A nanobody against a Mesorhizobium winged helix-turn-helix domain

The surface this nanobody covers is a largely hydrophobic patch where helix and strand residues meet, on a winged helix-turn-helix domain-containing protein from an unclassified Mesorhizobium. All structures and binding effects here come from computation, and none has been measured.

Target sequence: MALPNVLRTVANALVKAYPEAVPAADLIAAIYSGSKQPATATKALRVQIHRLRDKLRLCGWTVNKNLGGFYGAHYRLEQLA

Starting nanobody: QVQLQESGGGLVQPGGSLRLSCTASESIDSLLSIGWYRQISGKERELVARIYTFFNFIQYSDSVKGRFTITRDNTKNTVYLQMNSLKRGDTAVYYCNALKEVSGMGEEIWGQGTQVTVSS

Predicted structure:
Amino acid sequence: MALPNVLRTVANALVKAYPEAVPAADLIAAIYSGSKQPATATKALRVQIHRLRDKLRLCGWTVNKNLGGFYGAHYRLEQLA
Amino acid sequence: QVQLQESGGGLVQPGGSLRLSCTASESIDSLLSIGWYRQISGKERELVARIYTFFNFIQYSDSVKGRFTITRDNTKNTVYLQMNSLKRGDTAVYYCNALKEVSGMGEEIWGQGTQVTVSS
């Protein structure tokens, strides 16, 4: 049985917030909603962001990463020039 | 090879409404995006509205926000453009446009266009 579409979960969160950024913690919470977050959750998110970027660039979009200060990394949909 | 068939253009009074249709020869979810551009006489083609399928995002040009609505019916492989509160400045040839991933690249597909004329 396939796992839920994690890539779609990340994309939906970014779309809902657009044009605002989403904290990495919020994206992780969406991925693992109601479940224990593994120690590798941040790494897993980065893999999903990479996959999303590959698809988005085909249609002129990307995900911008702001390393952020106090609240950690943030991600935002961005239209390429 | 994806094909797009448009319909619904015509002549309408200012303040009137029209609905355009674009039927794709394959599933909408197999495309990266599908939507509408228009060419106002003497100007370059411009975005009107577009659905990005895999991340469920809808983009409108500022000039049509609040008046035009793009929707899709996946069972008919069709997208619609509901155009309300039409103005003379909306007179243009409206083109369906789709983007499909082919061998790691985006490939554009255009319809033939349908004329929308807003005139009293």
């Amino acid at each position: 049985m396939a796992l839920p579409n994690v890539l779609r979960t990340v994309a939906n969160a970014l779309v809902k917030a657009y044009p605002e950024a989403v904290p990495a913690a919020d994206l992780i919470a969406a991925i693992y909603s109601g479940s224990k977050q593994p120690a590798t959750a941040t790494k897993a998110l980065r893999v999903q962001i990479h996959r999303l970027r590959d698809k988005l660039r085909l249609c002129g979009w990307t995900v911008n990463k702001n390393l952020g200060g106090f609240y950690g990394a943030h991600y935002r949909l961005e239209q390429l020039a | 090879q994806v094909q797009l068939q448009e319909s619904g253009g015509g002549l309408v009074q200012p303040g009137g409404s029209l609905r355009l249709s674009c039927t794709a020869s394959e599933s909408i979810d197999s495309l990266l995006s599908i939507g509408w551009y228009r060419q106002i006489s003497g100007k370059e083609r411009e975005l009107v509205a577009r659905i990005y399928t895999f991340f469920n995002f809808i983009q409108y040009s500022d000039s049509v926000k609040g008046r035009f609505t793009i929707t899709r019916d996946n069972t008919k492989n069709t997208v619609y453009l509901q155009m309300n509160s039409l103005k003379r400045g909306d007179t243009a040839v409206y083109y369906c446009n789709a983007l499909k991933e082919v061998s790691g690249m985006g490939e554009e597909i255009w319809g033939q266009g349908t004329q929308v004329t807003v005139s009293s």

Numbering runs sequentially along each chain, without an antibody scheme. Substitutions are always in the binder, and each design is built on the best design so far, initially the starting nanobody.

1. F54L/Q59N changes CDR2, where Phe54 lies against the target's Lys55, Leu56 and Cys59, and Gln59 hydrogen-bonds to its Gln79. Against the start, this variant is predicted to tie on affinity, and it is not kept. Leu54 retains Lys55 and Leu56 and trades Cys59 for Met1 and Leu3, while the shorter Asn59 loses the hydrogen bond. Leucine seems a workable hydrophobic stand-in.

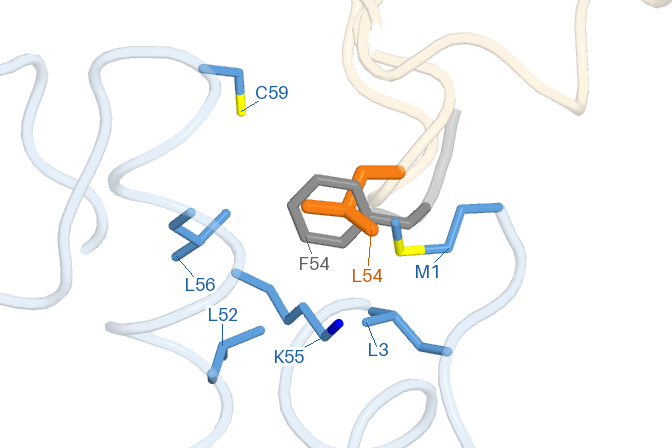
F54L near the target's Leu3, Lys55, Leu56 and Cys59, with the old side chain gray, the new one orange and target residues blue. These views use one predicted model apiece and draw its polar contacts as dashes; only those that persist from model to model count as bonds in the text.

2. E101Q/G104M alters CDR3, where Glu101 rests on the target's Leu58 and Gly104 only grazes it. The computed effect on binding is neutral, so the start stays. Gln101 keeps Leu58 and hydrogen-bonds to the target's Lys55, suggesting that a charge is not essential here. Met104 finds little to touch.

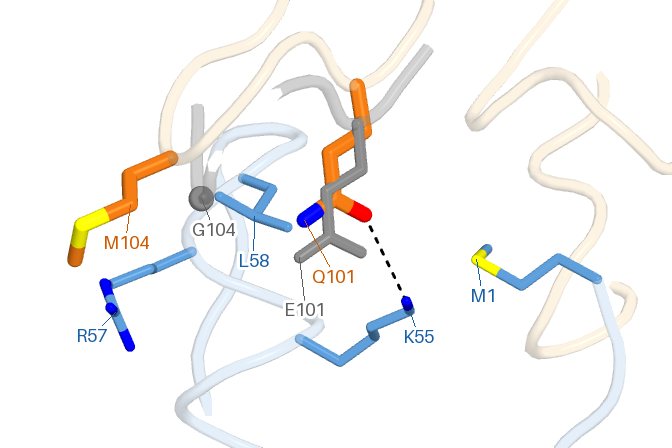
E101Q/G104M beside the target's Lys55, Arg57 and Leu58.

3. F55L/Q59D replaces Phe55, which contacts the target's Val15, Leu56, Cys59, Trp61 and Leu77, and Gln59, the partner of its Gln79. Should this pair be adopted, the target is expected to be held more weakly. Binder Leu55 keeps only Leu56, and Asp59 loses the hydrogen bond, although binder Leu32 gains Cys59. Either loss could contribute.

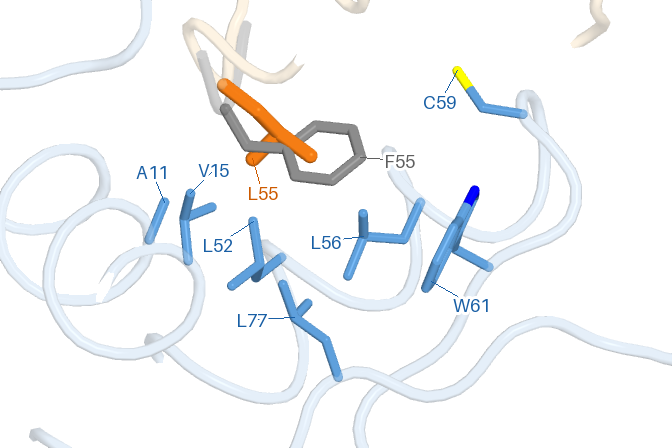
F55L among the target's Val15, Leu56, Trp61 and Leu77.

4. N56S/E101I changes Asn56, which brushes the target's Arg8, Asn12 and Val15, and Glu101, next to its Leu58. The predicted verdict on binding is strongly unfavorable. No reliable bound arrangement emerges, so contacts cannot explain the result or assign it to either substitution.

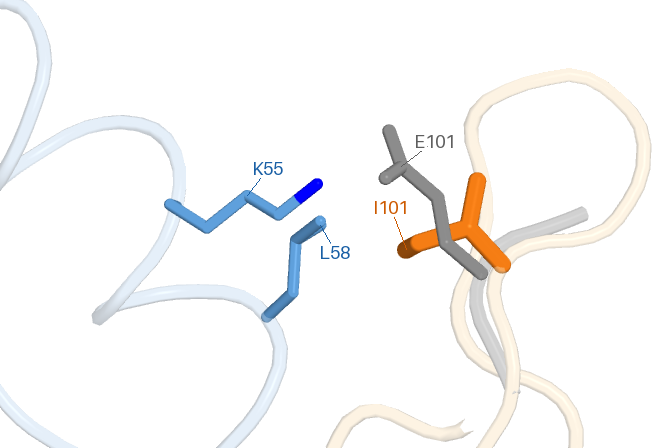
E101I, laid onto the earlier design's pose, near the target's Lys55 and Leu58.

5. F54R/F57N replaces Phe54, on the target's Lys55, Leu56 and Cys59, and Phe57, on its Val15, Tyr18 and Trp61. This variant loses heavily on predicted affinity and cannot be placed on the target with confidence. Putting charged and polar groups where two rings covered hydrophobic surface is a plausible cause.

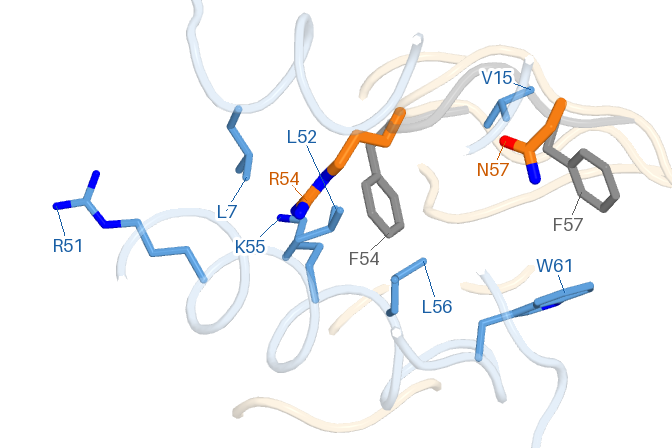
F54R/F57N, overlaid on the earlier design's pose, near the target's Val15, Lys55, Leu56 and Trp61.

6. F55M/F57Y changes the two rings that share the target's Val15 and Trp61. The modelled effect is unfavorable for binding. Met55 holds only Val15 and Leu56, Tyr57 loses Tyr18, and binder Gln59 no longer bonds to Gln79. Binder Leu31 gains a backbone hydrogen bond to Met1 and Leu32 reaches Cys59, apparently without making up the difference.

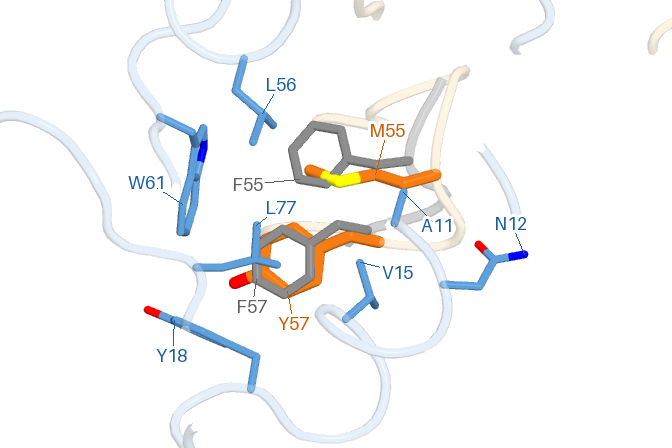
F55M/F57Y with the target's Val15, Tyr18, Leu56 and Trp61.

7. Y52I/F55L replaces Tyr52, which touches the target's Cys59 and Trp61 and hydrogen-bonds to the latter, and Phe55, which spans the patch from Val15 to Leu77. With this pair, the target is expected to be held more tightly, and it becomes the best design so far. Ile52 keeps both nonpolar contacts, and Leu55 sits on Val15 and Leu56. Binder Arg50 now hydrogen-bonds to the backbone of Cys59, while binder Gln59 leans on Trp61 and hydrogen-bonds to it. Smaller side chains may let the neighbors settle closer. Since F55L also appears in design 3, its value seems to depend on its company.

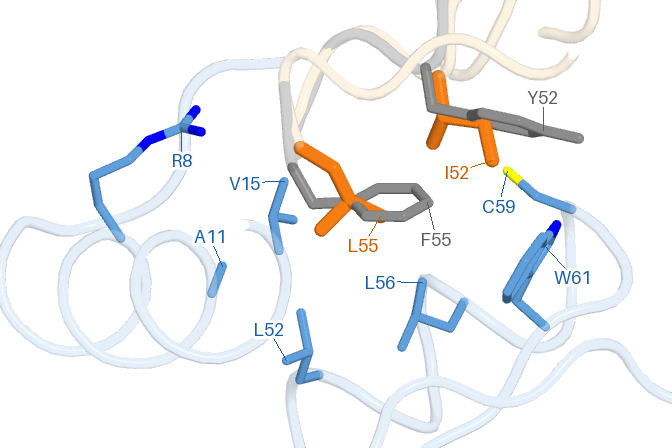
Y52I/F55L against the target's Val15, Leu56, Cys59 and Trp61.

8. F54N/L99A changes Phe54, now on the target's Leu3, Lys55, Leu56 and Cys59, and CDR3's Leu99, also on Cys59. The computed verdict is strongly unfavorable compared with design 7. Asn54 keeps only Leu3 and adds a backbone hydrogen bond to Arg8, Ala99 has no lasting contact, and binder Leu55 gains Ala11. The lost hydrophobic coverage probably outweighs these additions.

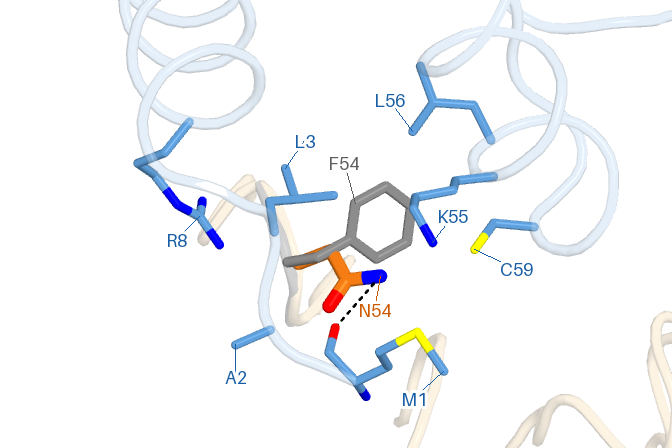
F54N near the target's Leu3, Arg8, Lys55 and Leu56.

9. R50V/L55I replaces Arg50, bonded to the backbone of the target's Cys59, and Leu55, on its Val15 and Leu56. Against design 7, this variant wins on predicted affinity and becomes the best design so far. Ile55 contacts Ala11, Val15 and Leu77, whereas Val50 makes no consistent contact and binder Gln59 loses its hydrogen bond to Trp61. A better fit of the branched isoleucine could outweigh the lost bonds, though removing the arginine may also help.

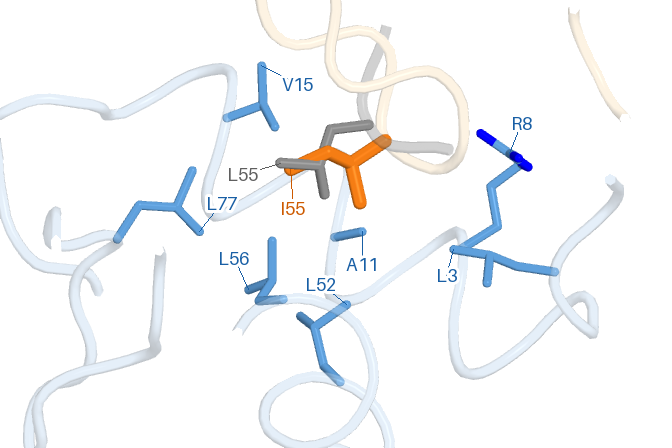
L55I among the target's Ala11, Val15, Leu56 and Leu77.

10. I55F/E101D changes Ile55, on the target's Ala11, Val15 and Leu77, and Glu101, which now forms a salt bridge with its Lys55 besides touching Leu58. The modelled effect on binding is very unfavorable. Phe55 keeps the isoleucine's contacts and adds the target's Leu52 and Leu56, while Asp101 keeps Leu58 but loses the salt bridge. Aspartate may be too short, or the ring may crowd the site; more contacts need not mean a better fit.

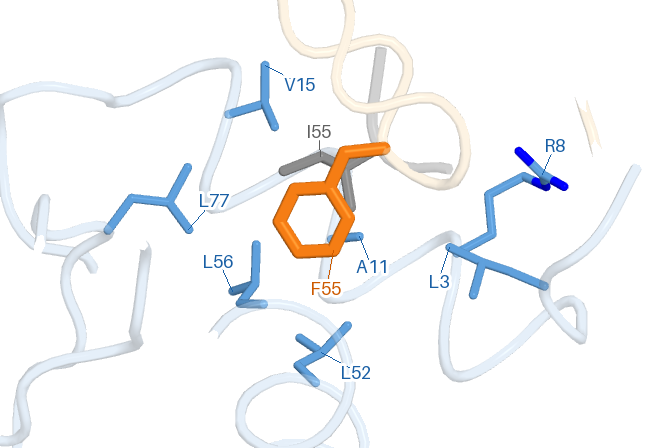
I55F with the target's Ala11, Val15, Leu52, Leu56 and Leu77.

11. L32W/F57L replaces CDR1's Leu32, on the target's Met1, Leu58 and Cys59, and Phe57, on its Val15, Tyr18 and Trp61. Were these adopted, the predicted hold on the target would be much weaker. The complex has no dependable modelled structure. Tryptophan may be too bulky, or leucine a poor substitute for a flat ring among aromatic neighbors.

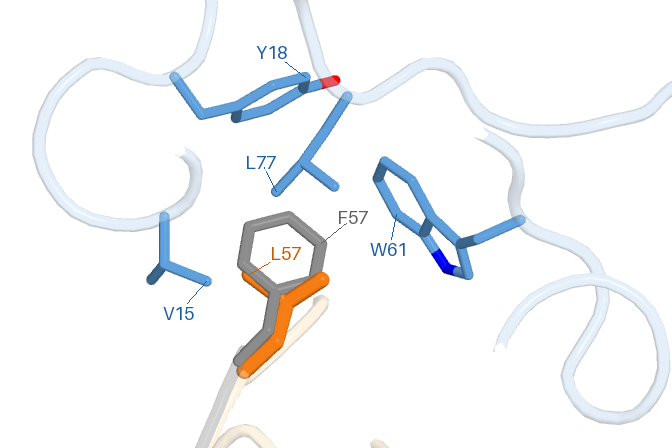
F57L beside the target's Val15, Tyr18 and Trp61.

12. S30T/L31F alters two CDR1 residues that only skim the target's Met1. The predicted verdict is neutral, and design 9 stays. Neither new side chain engages the target steadily, though binder Gln59 regains its hydrogen bond to Trp61. These positions appear peripheral.

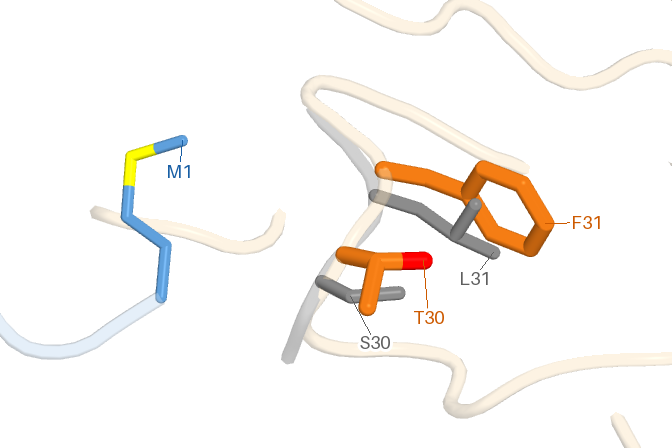
S30T/L31F near the target's Met1.

13. D29S/F54P changes Asp29, whose backbone hydrogen-bonds to that of the target's Met1, and Phe54, which covers its Met1, Leu3, Lys55, Leu56 and Cys59. Against design 9, the variant loses badly on computed affinity. Ser29 loses the contact and Pro54 merely brushes Lys55, although binder Ile55 gains Leu56. Proline probably leaves the patch uncovered and may also distort the loop.

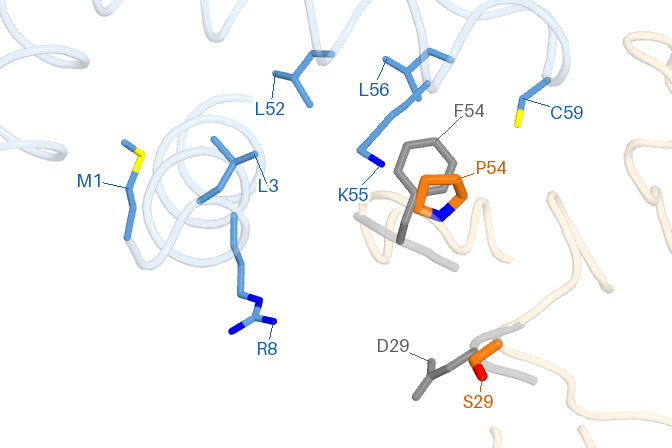
D29S/F54P with the target's Met1, Leu3, Lys55 and Leu56.

14. F54I/I55L replaces Phe54, which stretches from the target's Met1 and Leu3 to its Cys59, and Ile55, on its Ala11, Val15 and Leu77. The predicted effect is strongly unfavorable for binding. Ile54 loses Leu3 and Cys59 while gaining a backbone hydrogen bond to Arg8, and Leu55 trades Ala11 for Leu56. Both remain hydrophobic, so shape is the likely issue.

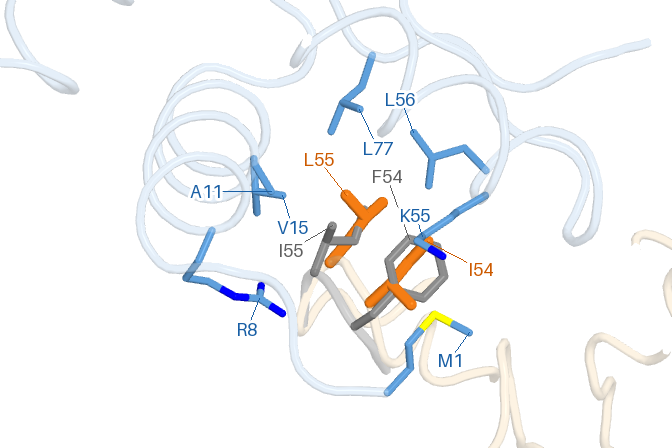
F54I/I55L near the target's Arg8, Val15, Lys55 and Leu56.

15. S30G/L32I changes Ser30, in slight contact with the target's Met1, and Leu32, on its Met1, Leu58 and Cys59. If these are adopted, the target is expected to be held more weakly. Gly30 stays marginal, Ile32 loses Met1, and binder Phe54 loses Cys59. Altered branching or a more flexible loop may disturb the packing.

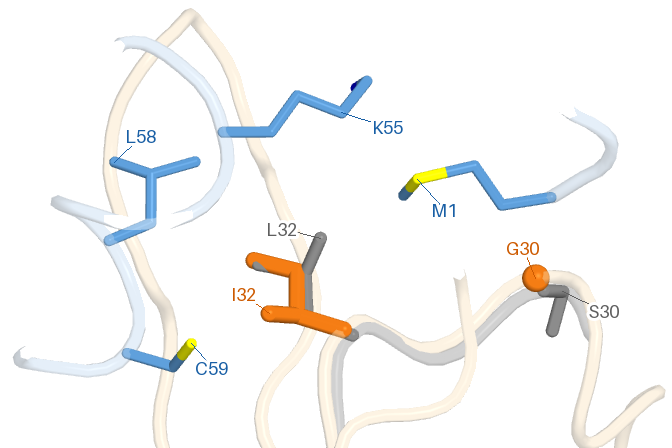
S30G/L32I beside the target's Met1, Leu58 and Cys59.

16. L31Y/F57D replaces Leu31, which hardly reaches the target's Met1, and Phe57, on its Val15, Tyr18 and Trp61. The computed verdict is very unfavorable, with no trustworthy binding geometry. Since position 31 accepts a ring in design 12, a carboxylate against hydrophobic surface is the likelier cause.

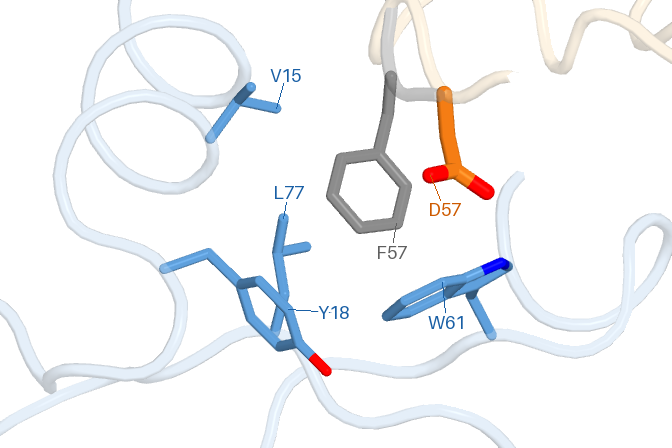
F57D near the target's Val15, Tyr18 and Trp61.

17. D29M/I52V changes Asp29, backbone-bonded to the target's Met1, and Ile52, on its Cys59 and Trp61. This variant loses to design 9 on predicted affinity. Met29 preserves the backbone bond, but Val52 leaves Trp61 and only grazes Leu56 and Cys59. Valine is probably a little too short.

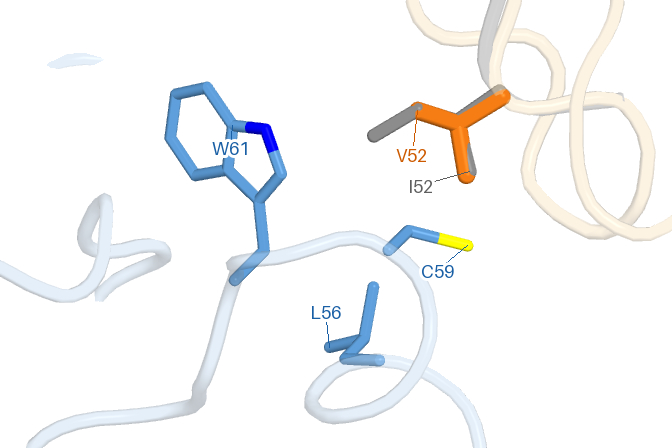
I52V with the target's Leu56, Cys59 and Trp61.

18. F57H/G104E replaces Phe57, on the target's Val15, Tyr18 and Trp61, and Gly104, at the fringe of its Leu58. The modelled effect on binding is strongly unfavorable, and the binder's placement is uncertain. Histidine may be too small and polar despite its ring, though the added charge could also matter.

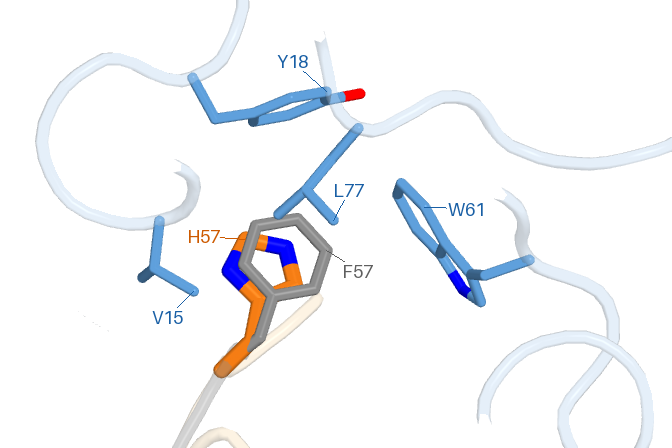
F57H beside the target's Val15, Tyr18 and Trp61.

Design 9 is the best overall, carrying R50V/Y52I/F55I relative to the start. It is predicted to bind better than the start, with moderate confidence in the modelled interface.

Final nanobody: QVQLQESGGGLVQPGGSLRLSCTASESIDSLLSIGWYRQISGKERELVAVIITFINFIQYSDSVKGRFTITRDNTKNTVYLQMNSLKRGDTAVYYCNALKEVSGMGEEIWGQGTQVTVSS

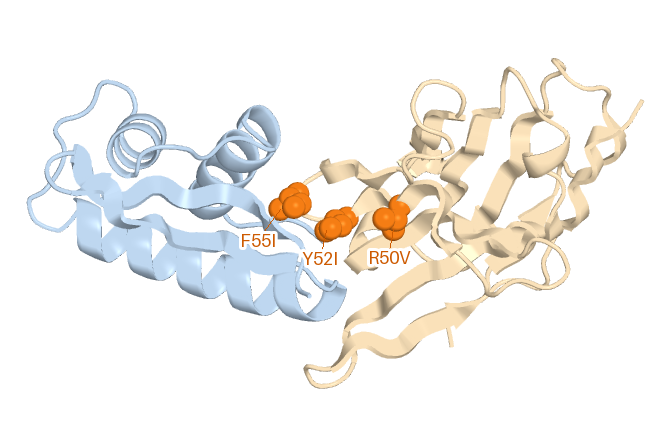
The whole final complex, with the target pale blue, the binder pale orange and side chains that differ from the start as orange spheres.

Because every design changes two residues at once, the preferences at single positions are inferences. The predictions favor a closely fitted hydrophobic CDR2: Ile52 on the target's Cys59 and Trp61, Phe54 across its Met1, Leu3, Lys55, Leu56 and Cys59, Ile55 on its Ala11, Val15 and Leu77, and Phe57 on its Val15, Tyr18 and Trp61. Leucine may serve at 54, but every design that replaces Phe57 fares worse.

Around this core, they favor binder Leu32 and Leu99 near the target's Cys59, a long polar side chain at 101 to reach its Lys55, and Gln59 facing its Trp61 and Gln79. Binder Asp29 touches the target through its backbone, Arg50 appears dispensable, and positions 30, 31 and 104 make little contact. The predictions argue against polar or charged residues at 54 and 57, proline at 54, shortening Ile52 or Glu101, and assuming that leucine and isoleucine are interchangeable.